# A Minibinder for a DUF4426 Domain-Containing Protein from Aliidiomarina

The target is a DUF4426 domain-containing protein from Aliidiomarina: MGAYTQLIARGLFMTLMLFAATVSAQQTAQVQGGQFERLGSWEVHYSAFPSSFLQPEVAQAYNLVRSRAQAVISISVLDQESKQSQRVAMSGYALNSLGQRKELNFRRITEGDALYYLSSIQHGNDDRYRFFITIRHGDNSEELRFTQTFYRN

The starting binder: DIDEAMSDTFGSKEKIEEFIENMKDNVKKARKKGYSDEEILEGFKINFKLFPKRVREYLLEEVKKILKQ

In silico complex, binder last:
């Protein structure tokens, strides 16, 4: 149990460190397009930002804590042709820079004529996350992937 | 005041500048994908909807400046 277990753990740790460093360096500079993507028949708008970016009224109305240590993921799904907001099922997870998985729970909100699906996660300073979000309606299923780095200060 | 709202939201001038540089990159990528400037602007309006009004208005003016380039 002793020496072999430590060698295996040491190897996994070094592999994880190299993997995390490579991913962080490659993806800090860029976010996709105008922060939307066409997926099947949908146009999916997405943002990931510190919860301190929320209007205080929105944060209070939806019981969200405003903090630079908490990230908000905001998704709006439109029909690609009509541009009308679509009510969908949404689930997903995020991987931090260490590859730790955090499940996302989405809450649907309405702002004006638009529907937004909001989720939140706690993060550290300069913490890079990769998001994997599944959007479903009936038999239709699409996956949104993006990367975002959060800063506490 | 807009400087205070921007500072409260972003935390520093450097973060504001970084955000604007990311906006420039996003416009370049959206144009390469064949999106019109109107579609790009509308996408930013949707993404910024939940931000404080003064911050949203400032950032949308920056988007318009970028689209003129």
């Amino acid at each position: 149990m002793g020496a072999y277990t430590q060698l295996i753990a040491r190897g996994l740790f070094m592999t994880l460190m190299l993997f995390a460093a490579t991913v962080s360096a490659q993806q800090t500079a860029q976010v996709q397009g105008g922060q939307f993507e066409r997926l099947g028949s949908w146009e999916v708008h997405y943002s990931a930002f510190p919860s301190s970016f929320l209007q205080p009224e929105v944060a209070q109305a939806y019981n969200l804590v405003r903090s630079r240590a908490q990230a908000v993921i905001s998704i709006s799904v439109l029909d690609q042709e009509s541009k009308q907001s679509q009510r969908v099922a949404m689930s997903g997870y995020a991987l931090n820079s260490l590859g730790q998985r955090k499940e996302l729970n989405f809450r649907r909100i309405t702002e004006g004529d638009a529907l937004y699906y909001l989720s939140s996660i706690q993060h550290g300073n300069d913490d890079r996350y990769r998001f994997f979000i599944t959007i479903r309606h009936g038999d239709n299923s699409e996956e949104l992937r993006f990367t975002q780095t959060f800063y506490r200060n | 005041d807009i400087d205070e709202a921007m500072s409260d939201t972003f935390g520093s001038k450097e973060k504001i500048e970084e955000f604007i540089e990311n906006m420039k990159d996003n416009v370049k990528k959206a144009r390469k994908k064949g999106y019109s400037d109107e579609e790009i602007l509308e996408g930013f309006k949707i993404n910024f909807k939940l931000f404080p009004k003064r911050v949203r208005e400032y950032l949308l003016e920056e988007v318009k400046k970028i689209l003129k380039q």

The structures and outcomes below are computed: a structure prediction model's interface score, not a laboratory assay, decides how each mutant compares.

## Around F53 and Y116

The first mutant carries T9M, E18M, N22M and L50M. In the parent sequence, T9 sits in a loop against the target's F53, while E18 and N22, on helix 2, make little or no contact. L50, on helix 3, packs among the target's L54, I109, E111, Y116 and L118, and its backbone pairs with that of the target's Q55. In the presence of the four swaps, binding to the target is predicted to be greatly diminished, so the parent sequence stands. M50 now packs on the target's F49, Y62 and Y116, and the binder shifts in its modelled pose. M9, M18 and M22 all find new contacts, but binder residues I46 and K49 lose backbone hydrogen bonds to the target's Y116 and Q55. Longer, more flexible methionines may disturb a fit that leucine held, though four swaps together cannot show which one matters.

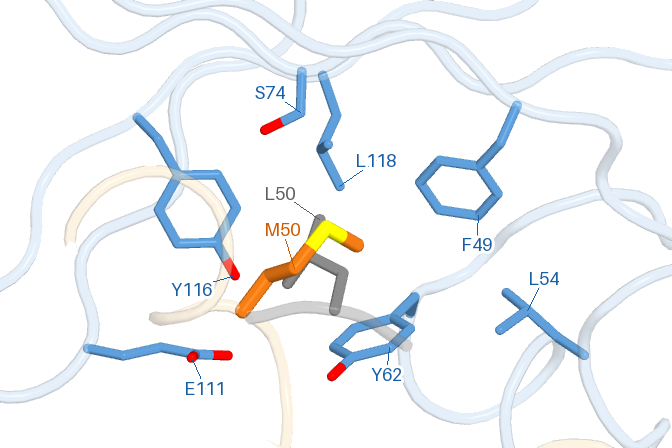
Close-up of L50M near target residues F49, L54, Y62, S74, E111, Y116 and L118, with the old side chain in gray, the new one in orange and the target in blue. Dashes in these pictures mark polar contacts in a single prediction; some don't hold up in repeat predictions, and the text doesn't count them.

## Position 35 and the F36–R38 Strand

The next mutant carries G11I and Y35F, both in loops. G11 has only a glancing contact with the target's R68; Y35 packs on the target's F36 and R38. In our computational screen, the pair is predicted to strengthen binding, and this mutant becomes the parent sequence. I11 now packs on the target's S52 and F53, while F35 covers F36, E37, R38 and E43. Adding a nonpolar side chain where glycine had none probably helps against F53, but the two swaps share the credit.

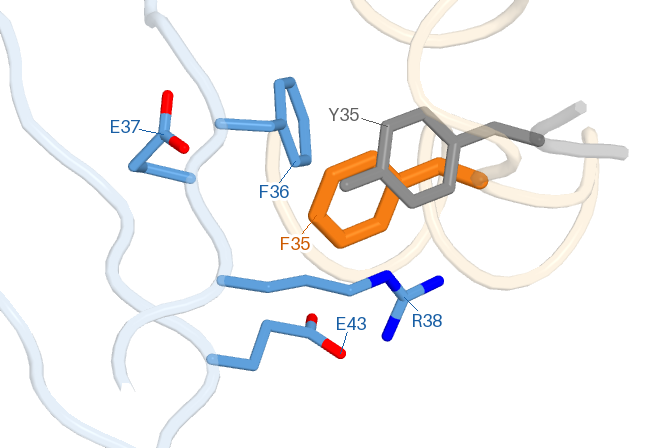
Close-up of Y35F with target residues F36, E37, R38 and E43.

A change is then made to the binder: F35Y with F44Y. F35 has the four contacts just described, and F44, on helix 3, packs on the target's G33, G34 and F36. The predicted outcome for binding is a decline, and the parent sequence is kept. Y35 gains a hydrogen bond to the backbone of the target's R38 but no longer packs on E37 or E43, and Y44 has only a marginal contact with G34. The new hydrogen bond apparently does not repay the lost packing.

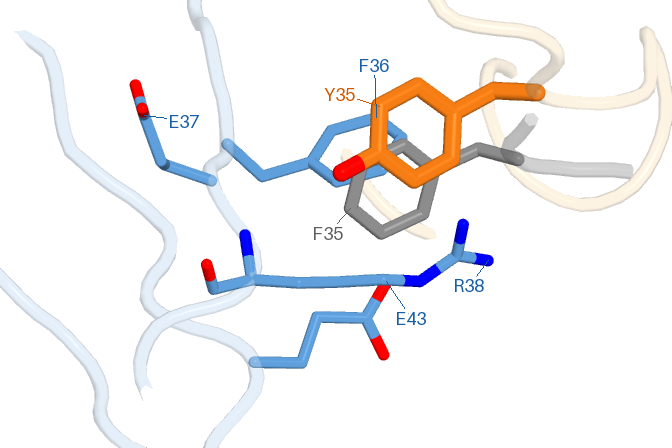
Close-up of F35Y with target residues F36, E37, R38 and E43.

## Helix 2, Helix 3 and the G33–G34 Loop

Another mutant combines K15F, N22D, M23S and P52L. K15, on helix 2, packs on the target's F53 and hydrogen-bonds to the backbone of the target's N153. N22 and M23, on the same helix, lightly touch the loop around the target's G33, and P52 packs on the target's Q55. Binding to the target after these swaps is sharply reduced, as a prediction only, and the parent sequence remains. F15 keeps the contact with F53, but the other three new residues have no lasting contact, and the pose shifts. One plausible cost is the bond to N153, which phenylalanine's side chain cannot make.

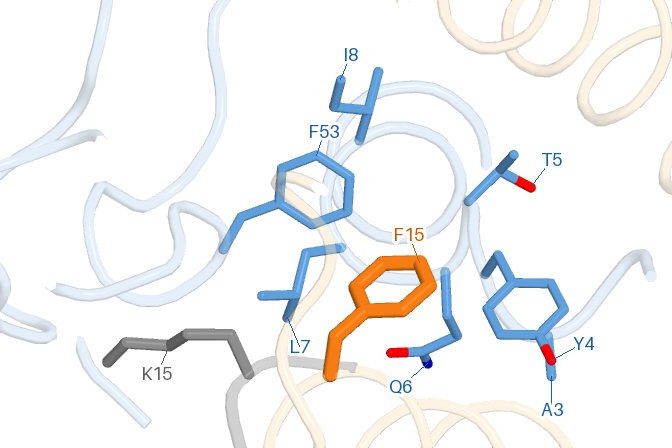
Close-up of K15F, with the old binder laid onto the new pose and target residues A3, Y4, T5, Q6, L7, I8 and F53 drawn.

The next mutant pairs E39Y with F44L, both on helix 3. E39 forms salt bridges with the target's R38 and K83, although it also lies near the like-charged E43 of the target. F44 packs on the target's G33, G34 and F36. For the binder carrying both swaps, the association with the target is predicted to be strongly disfavored relative to the parent sequence, which is retained. Y39 turns to the target's E43, packing and hydrogen-bonding there, while L44 only grazes G34. Uncharged tyrosine cannot replace the salt bridges, a likely part of the loss.

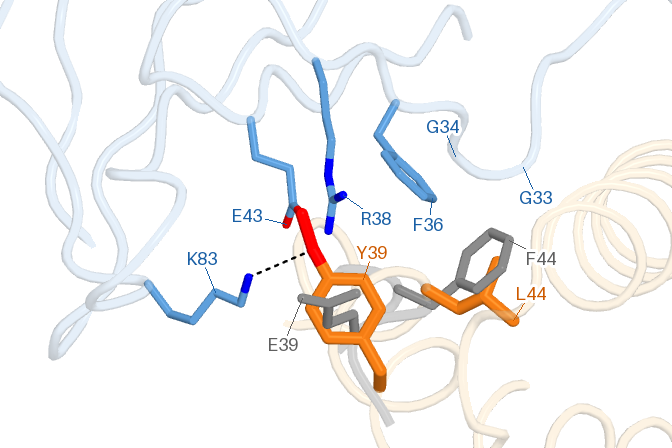
Close-up of E39Y and F44L with target residues G33, G34, F36, R38, E43 and K83.

K15G, N26I, I46A and K49R come next. K15 has the contacts already described. N26, on helix 2, hydrogen-bonds to the target's Q32 and to the backbone of its G34. I46, on helix 3, packs on the target's L78 and Y116, and its backbone hydrogen-bonds to Y116. K49 forms a salt bridge with the target's D113, and its backbone hydrogen-bonds to Q55. The predicted call is much worse, and the parent sequence is unchanged. R49 keeps both of K49's interactions, and A46 keeps its backbone bond but not its packing. G15 is barely in contact, and I26 packs on the target's Q35 without the former hydrogen bonds. The losses of side-chain bulk and polarity offer a plausible joint explanation.

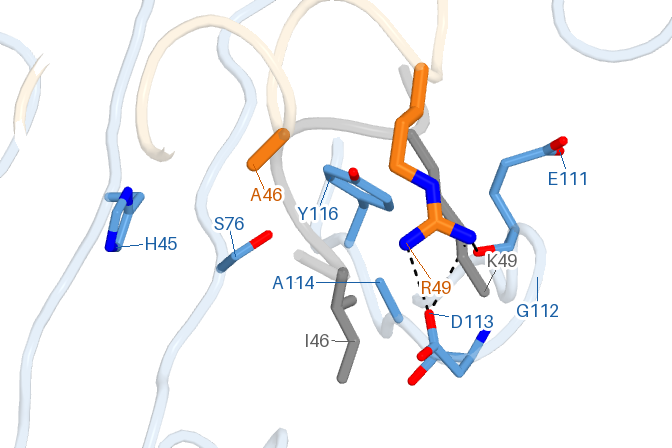
Close-up of K49R and I46A with target residues H45, S76, E111, G112, D113, A114 and Y116.

## Polar Contacts from R38 to D113

This mutant carries K15G, F35W and K49Q, at three positions whose parent contacts are unchanged: K15 with the target's F53 and N153, F35 with F36, E37, R38 and E43, and K49 with Q55 and D113. In the presence of these swaps, binding is predicted to be diminished, and the parent sequence holds its place. W35 still packs on the same four target residues. G15 hardly reaches N153, and Q49 packs on the target's E111 and Y116 but, being neutral, cannot form the salt bridge with D113. That missing charge may contribute.

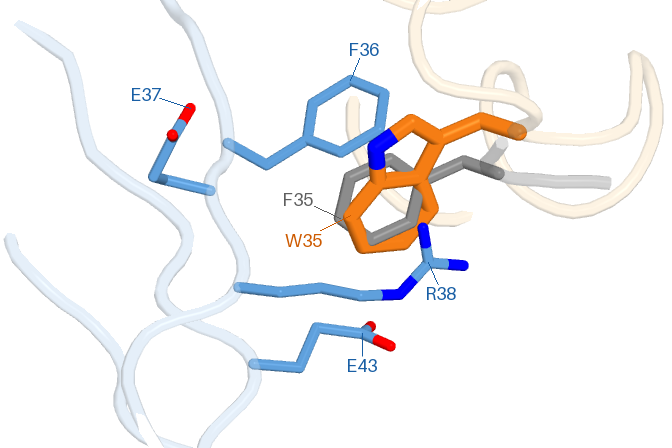
Close-up of F35W with target residues F36, E37, R38 and E43.

N26F and E39Q follow. N26 supplies hydrogen bonds to the target's Q32 and G34, and E39 supplies the salt bridges to the target's R38 and K83. In our computational screen, the pair is predicted to weaken binding greatly, so the parent sequence carries on. The model cannot place this mutant reliably, so there are no new contacts to interpret. Both swaps do remove polar or charged groups that the parent uses, which may matter.

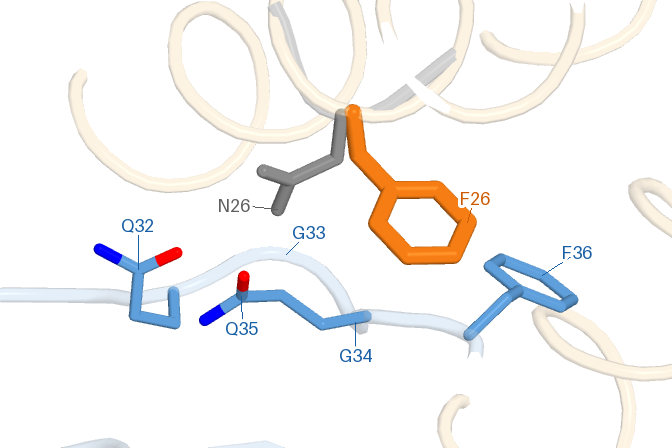
Close-up of N26F, with the mutant laid onto the earlier design's pose and target residues Q32, G33, G34, Q35 and F36 drawn.

A further change is made to the binder: K33D, I40F and K49M. K33, on helix 2, forms a salt bridge with the target's E37 and hydrogen-bonds to the backbone of F36. I40, on helix 3, packs on that same F36, and K49 bridges to D113. The predicted outcome is a large decline, and the parent sequence stays. D33, F40 and M49 are all left with faint contacts, and the pose shifts. Aspartate carries the same charge as E37, so attraction there probably gives way to repulsion.

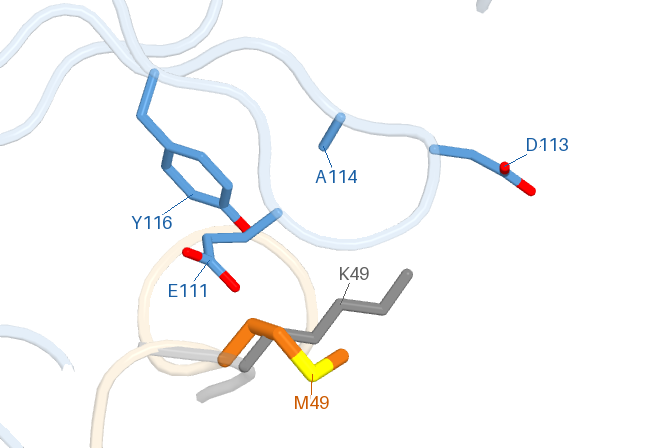
Close-up of K49M with target residues E111, D113, A114 and Y116.

## The Facing Sides of Helices 2 and 3

The next mutant has K29N, E39D, I40R and F44R. K29 makes slight contact with the target's Q35; E39, I40 and F44 hold the target's R38, K83, F36 and glycine loop as before. Binding after these swaps is predicted to be heavily reduced, and the parent sequence is kept. The binder adopts a different pose, in which R44 brushes the target's L18 and the other three new residues touch nothing steadily. Charged arginines are probably poor substitutes for nonpolar side chains beside F36.

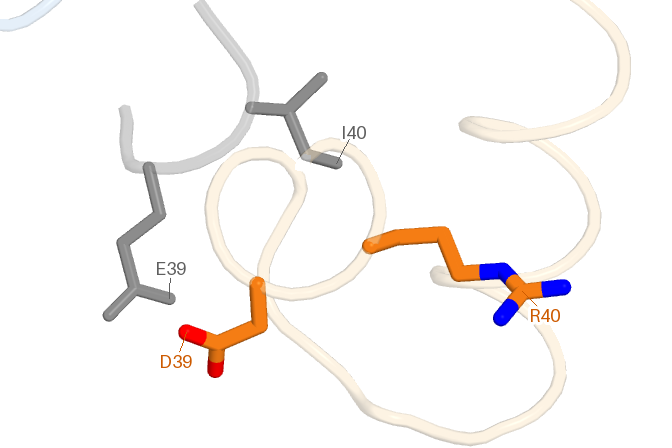
Close-up of E39D and I40R, with the old binder laid onto the new pose and no target residue close enough to draw.

N26S, F44Y and N47L are then combined. N26 and F44 have their usual contacts, and the binder's N47, on helix 3, hydrogen-bonds to the target's S47. For the binder carrying these swaps, the association is predicted to be strongly disfavored relative to the parent sequence, which persists. Again the model settles on no dependable pose, so contacts cannot explain the result. Leucine's inability to hydrogen-bond through its side chain is one possible factor.

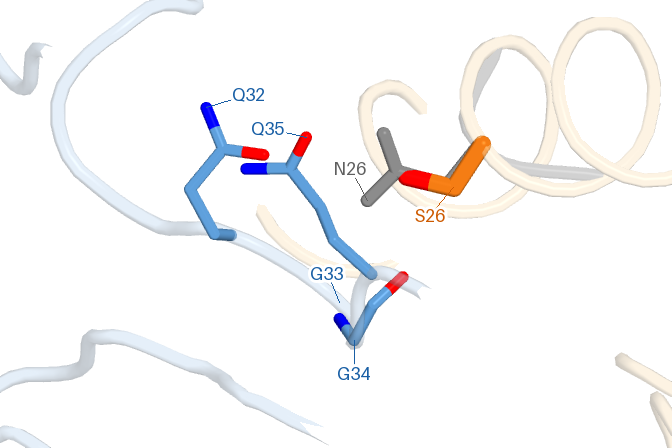
Close-up of N26S, with the mutant laid onto the earlier design's pose and target residues Q32, G33, G34 and Q35 drawn.

Another mutant carries K15D, I16A, N22S and N47T. K15 touches the target's F53 and N153, I16 packs on F53, N22 lies loosely by V31, Q32 and G33, and N47 bonds to the target's S47. The predicted call is better, and this mutant becomes the parent sequence. D15 still packs on F53 and now forms a salt bridge with the target's R68. S22 packs on Q32 and hydrogen-bonds to the backbones of V31 and G33, while A16 and T47 have weaker contacts than before. Opposite charges at D15 and R68 likely help, although the swaps were not separated.

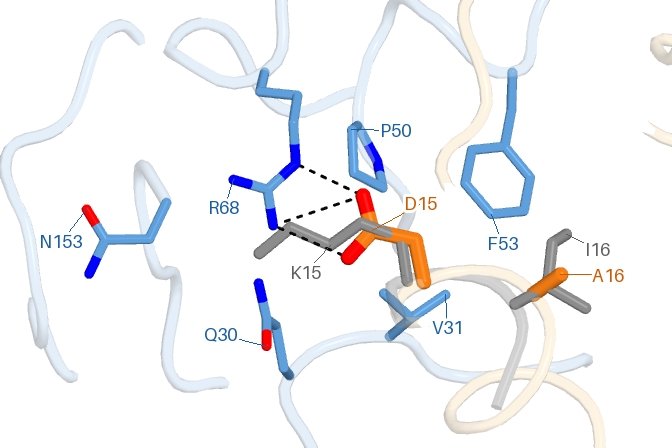
Close-up of K15D and I16A with target residues Q30, V31, P50, F53, R68 and N153.

## The N-Terminal Loop and the Helix 3 Contacts

E14L and F35Y come next. E14, on helix 2, has no stable contact, while F35 packs on the target's F36, E37, R38 and E43. In the presence of both swaps, binding is predicted to be diminished, and the parent sequence remains. L14 just reaches the target's N153. Y35 hydrogen-bonds to R38 but loses E37 and E43, and the binder's E39 loses its salt bridge with R38. The added polar group seems a poor trade for those contacts.

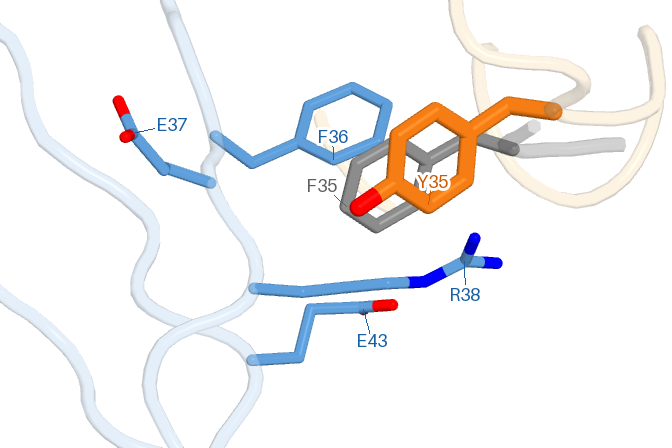
Close-up of F35Y with target residues F36, E37, R38 and E43.

I11H and L50N form the next mutant. I11 packs on the target's F53; L50 packs on Y116 and keeps its backbone pairing with Q55. In our computational screen, the two swaps are predicted to weaken binding greatly, leaving the parent sequence in place. H11 moves to the target's R68. N50 retains the backbone pairing, packs on V58 and hydrogen-bonds to Y116. Polar side chains probably suit these nonpolar contacts less well.

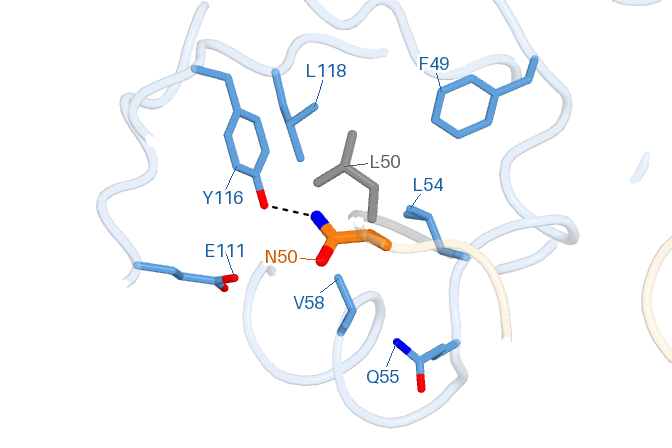
Close-up of L50N with target residues F49, L54, Q55, V58, E111, Y116 and L118.

A change is made to the binder: F10P, F44Y and R56A. F10, in the N-terminal loop, packs on the target's S52 and R66; F44 packs on G34 and F36; R56, on helix 4, has no steady contact. The predicted outcome is an improvement, and the mutant becomes the parent sequence. P10 keeps both of F10's contacts, and A56 remains free of the target. Y44 keeps its packing and adds a hydrogen bond to the backbone of G34, a likely but unisolated benefit of its hydroxyl.

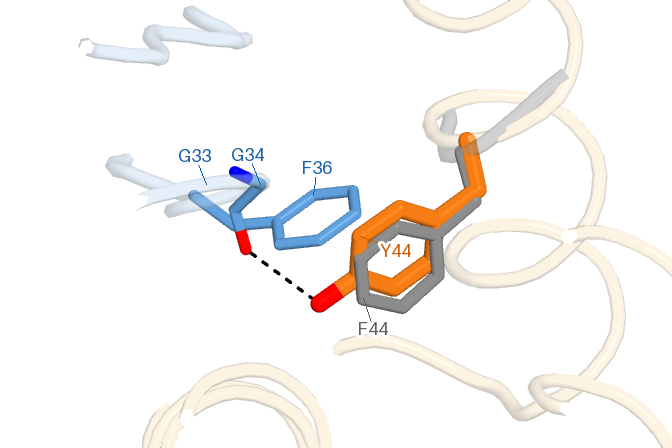
Close-up of F44Y with target residues G33, G34 and F36.

The last mutant carries I11V, A16D, F35Y and E39S. I11 packs on the target's F53, A16 barely meets it, F35 spans F36 to E43, and E39 bridges to R38 and K83. Binding after these swaps is predicted to be much reduced, so the parent sequence stands. V11 and D16 lack steady contacts, Y35 again loses E37 and E43, and S39 packs on F36. Serine has no charge with which to restore the salt bridges, a probable contributor.

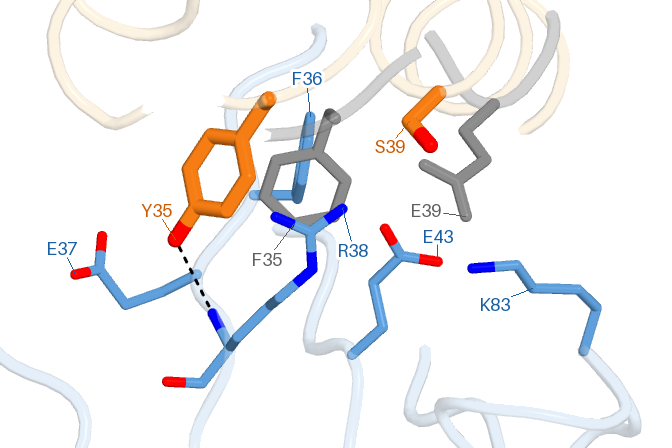
Close-up of F35Y and E39S with target residues F36, E37, R38, E43 and K83.

## The Final Interface and Its Lessons

The best design is the mutant that added F10P, F44Y and R56A, and it is predicted to be far better than the starting binder: DIDEAMSDTPISKEDAEEFIESMKDNVKKARKKGFSDEEILEGYKITFKLFPKRVAEYLLEEVKKILKQ

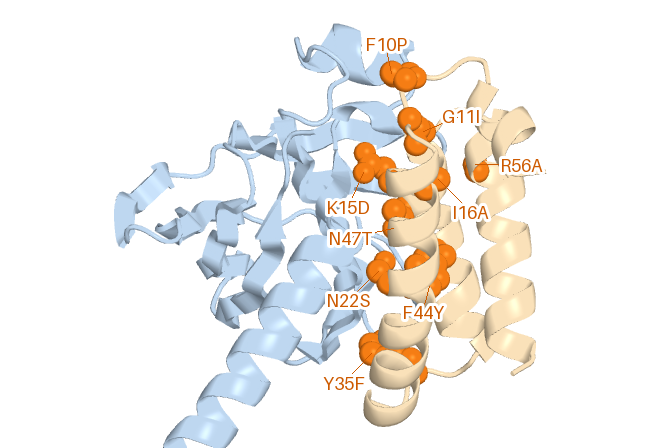
The whole final complex, with the target in pale blue, the binder in pale orange and the side chains that differ from the start as orange spheres.

The predictions favor a binder that meets this target with nonpolar side chains at its center and matched charges around them. Position 35 favors phenylalanine: every mutant with tyrosine there in its place fared worse, as did the one with tryptophan, though always alongside other swaps. Isoleucine at 11 reaches F53, and leucine at 50 suits Y116 better than methionine or asparagine appears to. I40 and I46 add nonpolar packing on F36 and on L78 and Y116.

Charge should answer charge: D15 faces R68, K33 faces E37, E39 faces R38 and K83, and K49 faces D113. Neutral replacements at 39 and 49 appeared only in weaker mutants, but so did E39D and K49R, so charge alone is not enough. Small or amide side chains, S22 and N26, serve the polar backbone around G33. Position 44 wants an aromatic; its tyrosine succeeded in one combination and failed in two, so its value seems to depend on context.

What to avoid, on these predictions, is arginine beside F36, a negative charge near E37, and the loss of several contacts at once. Since most swaps were tested together, these remain preferences to test one at a time.